Researcher: The target is a YdhG-like domain-containing protein from the Patescibacteria group.

Target sequence: MKTYKDINEYIKAIPKEFSPKVKEMREISKKLVPRGVESIKYGMPTIELNGKNFIHFASMKGHLGFYPAPSGIKAVEEELKKKGISFSKGCIRFPYDKPLPVPLITKVIKFRLKEEKSK

Starting minibinder sequence: MSERERELAAIAEAGAREYARELVDVEDPDEILERAIDRYYDLGGEFDFEALLIRLYEEIARLRRAQ

Modeller: Every structure and outcome here is a computed prediction, unconfirmed by experiment.

Researcher: The first step mutates the binder with A14E, L33F, F47I and Y57E. What is your verdict on binding?

Modeller: Favourable; predicted binding goes up, and this becomes the parent. On the binder's second helix, Leu33 touched the target's Met44, while the larger Phe33 also reaches Met60. Flexible methionines fit well around an aromatic ring, which may explain the gain, though no mutation is isolated. Binder position 57 loses its contact with the target's Met1, which the binder's Glu50 now touches. Positions 14 and 47 make no lasting contact.

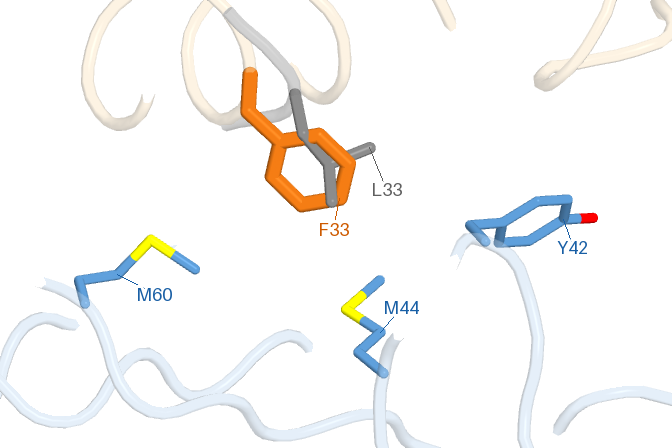
L33F near the target's Tyr42, Met44 and Met60, with the old side chain gray, the new one orange and target residues blue. The close-ups each come from a single predicted structure, whose polar contacts are dashed; some don't hold up in repeat predictions, and the text doesn't count them.

Researcher: If D30W and Y41M were made, would binding suffer?

Modeller: Yes, predicted binding suffers badly, with no reliable placement of the binder. Both sit on its second helix. In the parent, Asp30 touches the target's Met60 and hydrogen-bonds to the Lys61 backbone, while Tyr41 covers the target's Ala69, Pro70, Lys89 and Gly90. Tryptophan cannot accept that bond as a carboxylate does, and methionine lacks a flat ring, so either could be responsible.

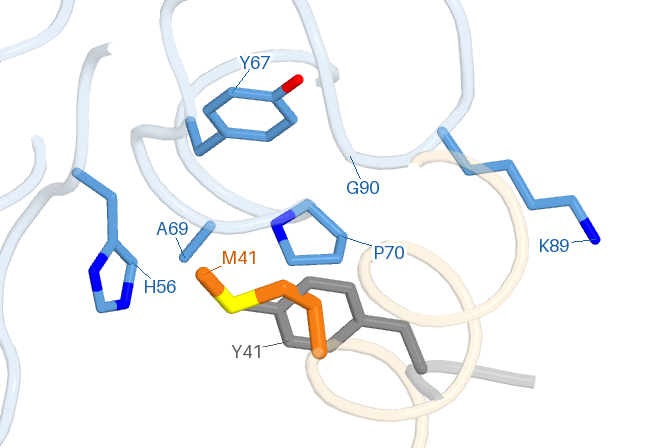
Y41M with the target's Ala69, Pro70, Lys89 and Gly90.

Researcher: Should a variant with D30G, F33G, D42E and E50D bind worse than the parent?

Modeller: Yes, it is expected to be far worse. Gly30 loses the bond to the target's Lys61, and Gly33 leaves the target's methionines. Glu42 only grazes the target's Lys89, with which Asp42 formed a salt bridge, and Asp50 trades the target's Met1 for Tyr42. Besides removing contacts, the glycines may loosen the binder's second helix.

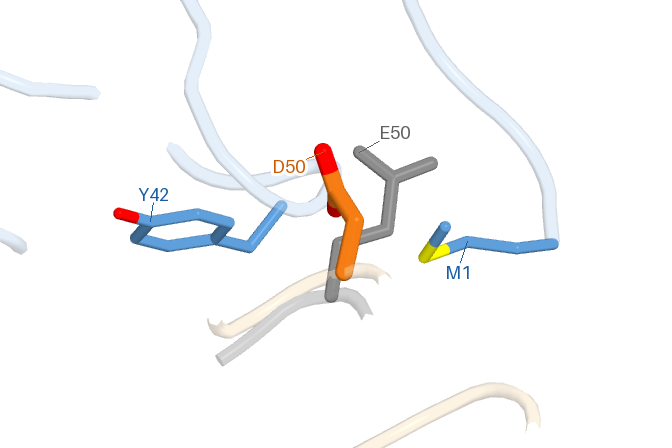
E50D with the target's Met1 and Tyr42.

Researcher: Classify the effect of D38R with F49V: is binding increased, decreased or unchanged?

Modeller: Sharply decreased in the prediction, which finds no trustworthy arrangement. Asp38, on the binder's second helix, hydrogen-bonds to the target's Ser88 and the Gly90 backbone and lies against Lys89. Arginine would bring a long, positive side chain to a loop that seems to want a short acceptor. On the third helix, valine offers the target's Tyr42 less surface than Phe49 does.

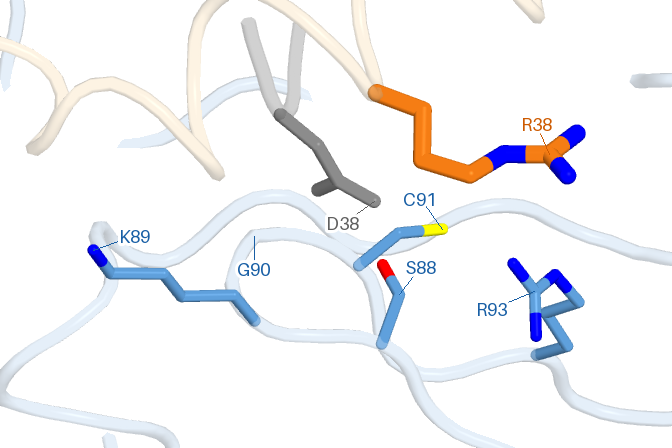
D38R with the target's Ser88, Lys89, Gly90 and Arg93.

Researcher: Are S2T, D42S and L53F likely to make the binder stickier?

Modeller: No, predicted binding is about unchanged, so the parent stays. Ser42 gives up the salt bridge to the target's Lys89. Phe53, on the binder's third helix, touches the target's Met1 as leucine did, and the binder's Phe49 now joins it. Binder position 2 is off the interface. The bridge may matter little, or a small loss and gain may cancel.

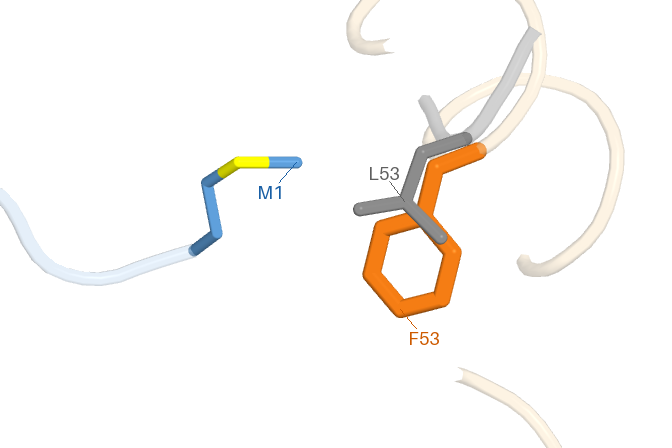
L53F beside the target's Met1.

Researcher: How would you judge R17E, L52F and Q67R?

Modeller: Favourably; predicted binding rises, and all are carried into the new parent. They lie on the binder's first helix, third helix and tail, and none holds a contact with the target before or after. The binder's Phe33 does gain the target's Tyr42, perhaps through a shift in helix packing, but the contacts do not really explain the result.

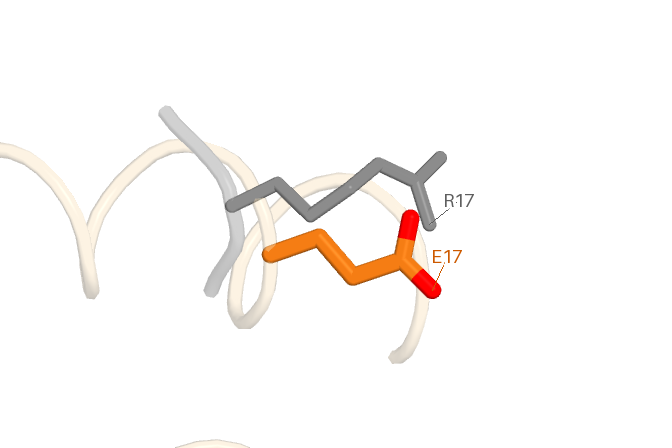
R17E, with no target residue close enough to be drawn.

Researcher: Would binding suffer with E34R, I37A and Y41F?

Modeller: Yes, severely in the prediction, and the docking becomes uncertain. These run along the binder's second helix. Glu34 hydrogen-bonds to the target's His63 and Tyr67 and forms a salt bridge with Arg93, which another arginine would probably repel. Alanine would leave space where Ile37 meets the target's Tyr67, Gly90 and Cys91. Phe41 keeps its ring, and the cost of losing the hydroxyl cannot be separated out.

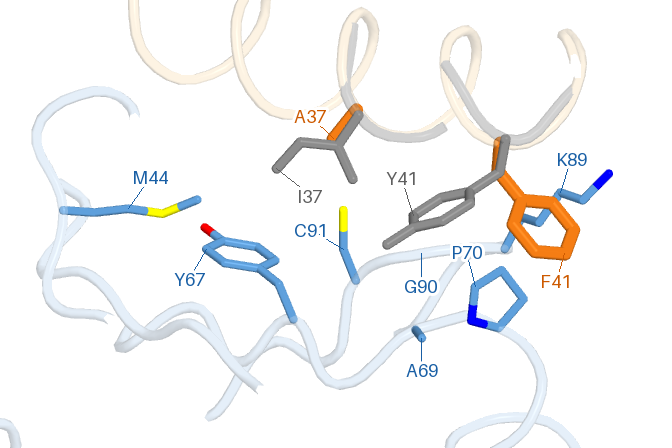
Y41F and I37A laid onto the parent's pose, near the target's Tyr67, Pro70, Gly90 and Cys91.

Researcher: In deciding what to keep, should we expect I37R, F49L and E50L to fall below the parent?

Modeller: Yes, far below, with no dependable complex predicted. Arginine would push a long, charged chain into Ile37's largely nonpolar seat by the target's Tyr67, Gly90 and Cys91. The binder's Phe49 and Glu50 both touch the target's Tyr42 in this parent, so the leucines alter that contact too.

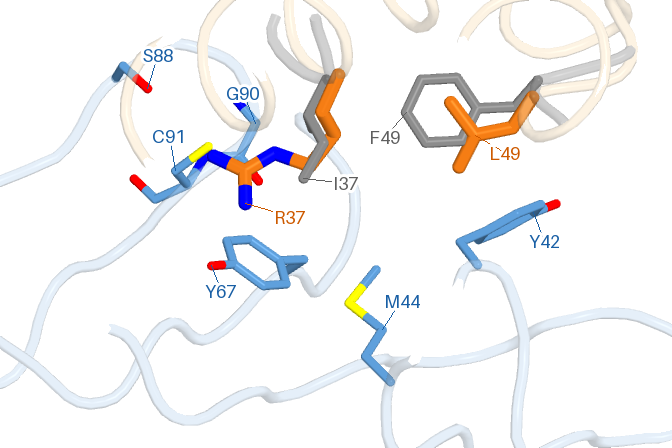
I37R and F49L laid onto the parent's pose, near the target's Tyr42, Tyr67, Gly90 and Cys91.

Researcher: Do D38L and E50D increase binding, decrease it or leave it unchanged?

Modeller: They greatly decrease predicted binding, leaving the binder's position unresolved. Leucine is close to aspartate in shape but cannot hydrogen-bond to the target's Ser88 or Gly90 backbone. That is the likelier cause, although shortening the binder's Glu50 beside the target's Tyr42 could contribute.

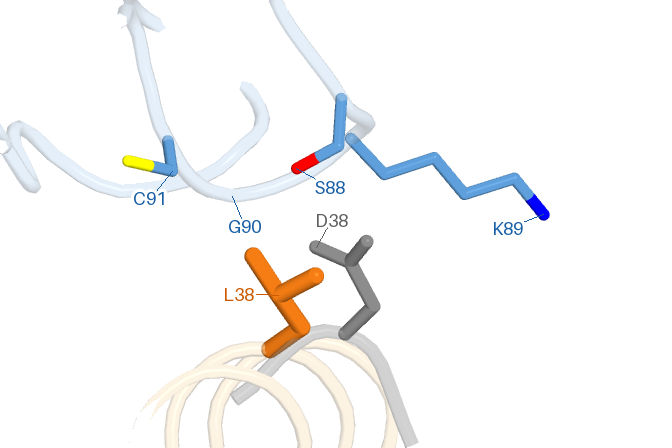
D38L with the target's Ser88, Lys89, Gly90 and Cys91.

Researcher: Is the binder likely to be stickier with F33Q, E34K and I37L?

Modeller: No, it is predicted to be much less sticky, and no convincing complex forms. Polar glutamine replaces the ring that meets the target's Tyr42, Met44 and Met60, and lysine reverses the charge facing its Arg93. Leucine at binder position 37 stays nonpolar but branches differently, with an effect hidden among the others.

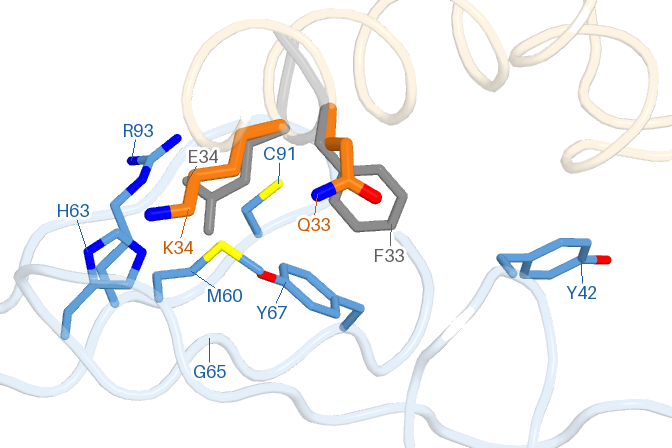
E34K and F33Q laid onto the parent's pose, near the target's Tyr42, Met60, His63, Tyr67 and Arg93.

Researcher: What verdict do F33L, E34D and L53F get?

Modeller: Unfavourable; computed binding drops steeply. Leu33 keeps the target's Tyr42 and Met44 but misses Met60. Asp34 still bonds to the target's Tyr67 and Arg93 but loses His63 and Cys91, suggesting that length matters as well as charge. The binder's Ile37 also slips off the target's Gly90 and Cys91, and Phe53 leaves the target's Met1, merely brushing Tyr42.

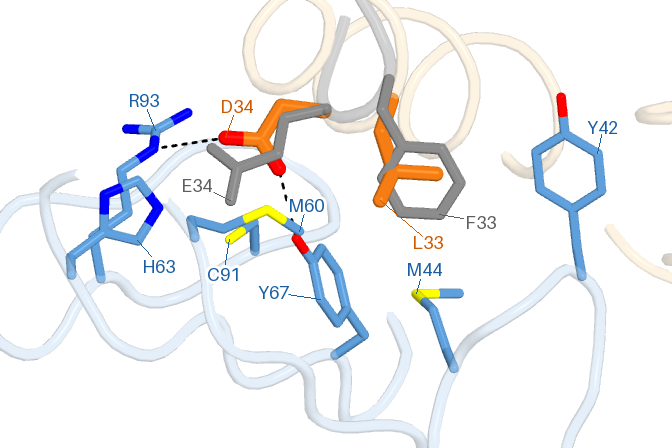
E34D and F33L with the target's Met44, Met60, His63, Tyr67 and Arg93.

Researcher: If F33N, I37W and F49K were made, would binding suffer?

Modeller: Yes, heavily according to the prediction, which cannot place the binder with confidence. Asparagine and lysine replace the binder rings that touch the target's Tyr42 with polar groups. Tryptophan is hydrophobic, but probably too bulky for the space Ile37 fills against the target's Tyr67 and Gly90.

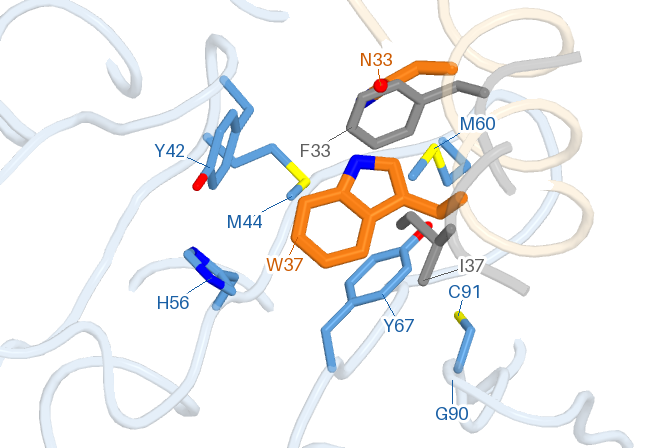
I37W and F33N with the target's Tyr42, Met44, Met60, Tyr67 and Gly90.

Researcher: Should the variant with D30I, F33E and F49H bind worse than the parent?

Modeller: Yes, much worse in the prediction, and the binder shifts. Ile30 touches the target's Met60 and Lys61 without the backbone bond. Glu33 leaves the target's Tyr42 and Met44 and forms a salt bridge with Lys2, while His49 moves from Tyr42 to the target's His56. The binder's Glu34 loses the target's Tyr67 and Cys91. The new contacts apparently do not repay these losses.

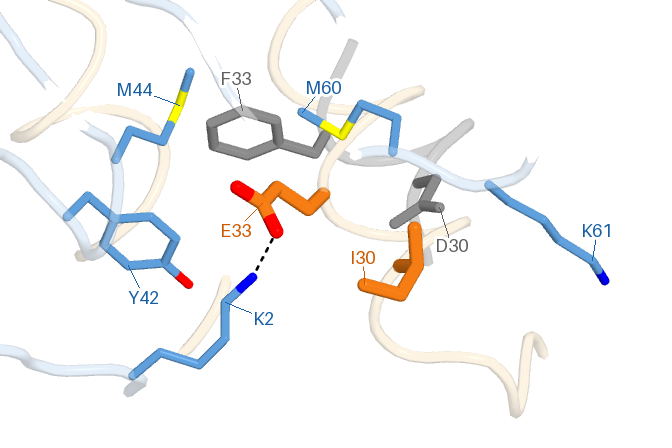
F33E and D30I with the target's Lys2, Met44, Met60 and Lys61.

Researcher: How would you classify binding after D30A and F49Y?

Modeller: Strongly decreased, as modelled, again with a displaced binder. Ala30 still touches the target's Met60 but cannot bond to Lys61. Tyr49 keeps the target's Tyr42 and adds a hydrogen bond to its His56. Meanwhile the binder's Phe33 loses the target's Met60, and Ile37 loses Cys91. Either the missing bond or the new one might draw the binder out of place.

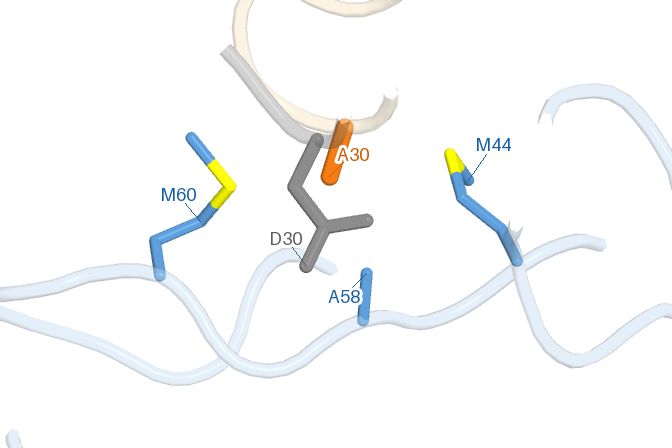
D30A with the parent laid onto the new pose, near the target's Met44, Ala58 and Met60.

Researcher: Would D30N, F33Y, Y41K and E57L make it stickier?

Modeller: No, predicted binding is far weaker, with no credible docking. Asn30 drops the charge near the target's Lys61, and Tyr33 adds a hydroxyl by the target's methionines. Lys41 swaps the ring over the target's Pro70 for a positive charge near Lys89. The binder's Glu57 only skims the target's Met1, so its replacement seems the least likely cause.

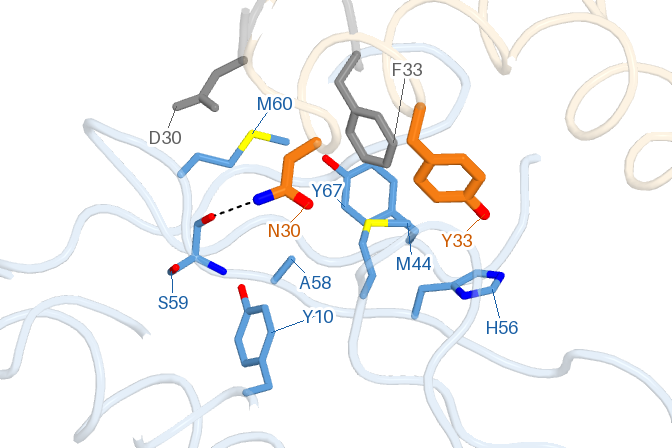
F33Y and D30N with the target's Met44, His56, Met60 and Tyr67.

Researcher: What is your verdict on D30E, F33I and D38E?

Modeller: Unfavourable; expected binding falls a long way, and the complex is poorly defined. Both acids keep their charge, but the extra length may spoil their bonds to the target's Lys61, Ser88 and Gly90. Branched isoleucine may also cover the target's methionines less well than Phe33. Even conservative mutations can add up badly on this helix.

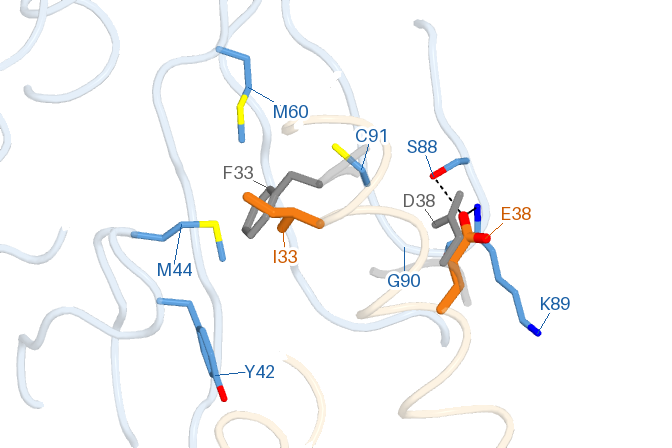
D38E and F33I with the target's Met44, Met60, Ser88, Lys89 and Gly90.

Researcher: Would A12L, V26I, R35K and D42S hurt binding?

Modeller: No, predicted binding holds about steady, and the parent is retained. Binder positions 12, 26 and 35 stay out of regular contact with the target. Ser42 again loses the salt bridge to the target's Lys89. A similar outcome with different accompanying mutations suggests that this bridge is dispensable, perhaps because water competes for both charges.

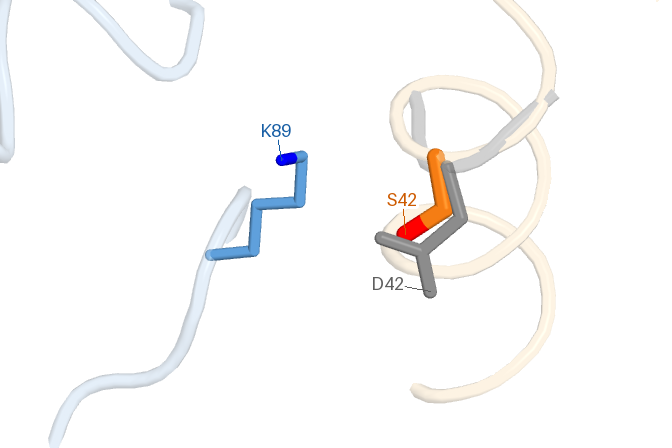
D42S beside the target's Lys89.

Researcher: Should F33L, E34R, Y41H and E57K leave binding worse than the parent's?

Modeller: Yes, far worse by prediction, with no settled binding position. Arg34 again sets a positive charge against the target's Arg93. Leu33 offers the methionines less surface, and His41 is a smaller, more polar cover for the target's Pro70 and Gly90. Lys57 reverses a charge at the edge, near the target's Met1. Blame cannot be assigned to any one.

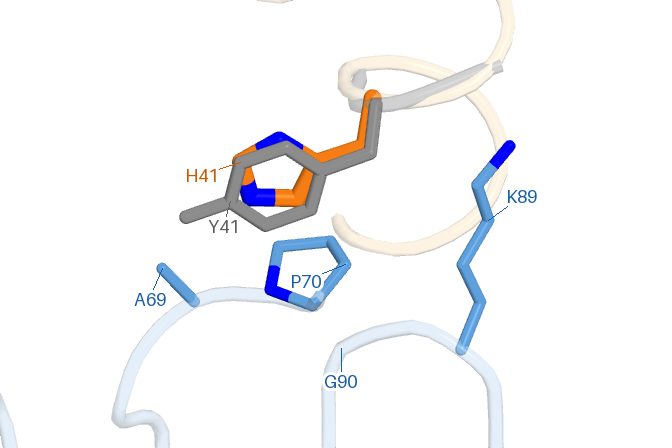
Y41H laid onto the parent's pose, with the target's Ala69, Pro70, Lys89 and Gly90.

Researcher: Classify the effect of Y19L with L53F on binding.

Modeller: Increased, in the prediction, so both are kept. Position 19, on the binder's first helix, has no stable target contact as either residue. Phe53 retains leucine's contact with the target's Met1, and the binder's Phe49 joins it, while Phe33 loses the target's Tyr42. Rings around that methionine may help, but L53F also appeared in a neutral variant and a much poorer one, so Y19L or the surrounding sequence may matter as much.

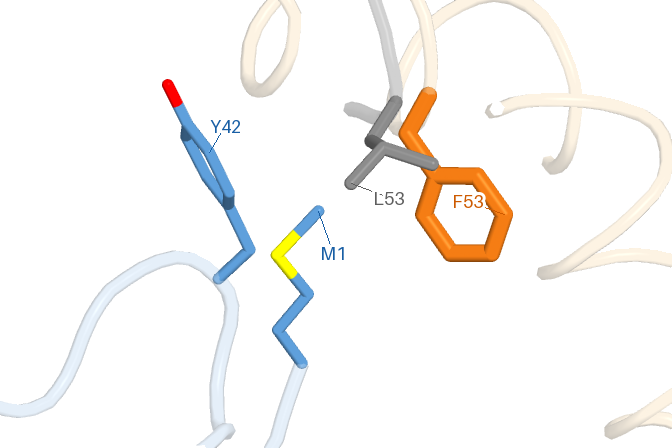
L53F with the target's Met1 and Tyr42.

Researcher: Which design is best overall?

Modeller: That last one, which carries A14E, R17E, Y19L, L33F, F47I, L52F, L53F, Y57E and Q67R. It is predicted to bind far better than the start, through a confidently modelled interface.

Final sequence: MSERERELAAIAEEGAEELARELVDVEDPDEIFERAIDRYYDLGGEIDFEAFFIRLEEEIARLRRAR

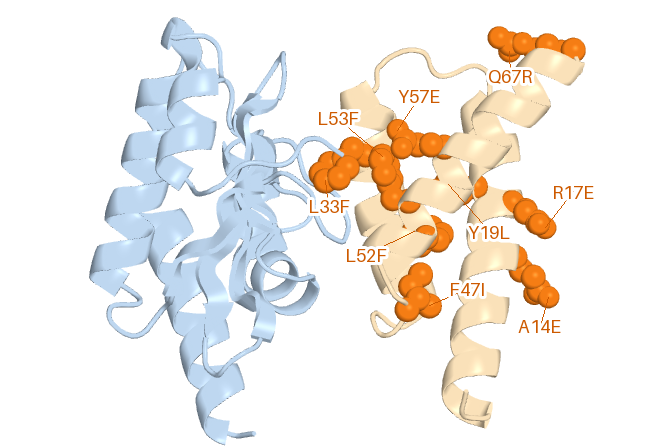
The final complex, with the target pale blue, the binder pale orange and side chains that differ from the start as orange spheres.

Researcher: What does this target want from a binder?

Modeller: The predictions favour one face of the binder's second helix, mixing acids of the right length with nonpolar side chains, though every inference rests on combined mutations. Asp30 bonds to the target's Lys61 backbone, Glu34 reaches its His63, Tyr67 and Arg93, and Asp38 holds its Ser88 and Gly90. Among them, the binder does best with phenylalanine at 33 against the target's Met44 and Met60, medium-sized isoleucine at 37 against Tyr67, Gly90 and Cys91, and tyrosine at 41 over Ala69 and Pro70.

On the third helix, the predictions favour Phe49 by the target's Tyr42 and Met1, with Glu50 and Phe53 also meeting Met1. The binder's Asp42 appears optional, and positions away from the interface have room to vary. They argue against positive charges at binder positions 34, 37, 38 and 41, small or polar residues at 33, excess bulk at 37, and changing the length of the acids at 30, 34 and 38.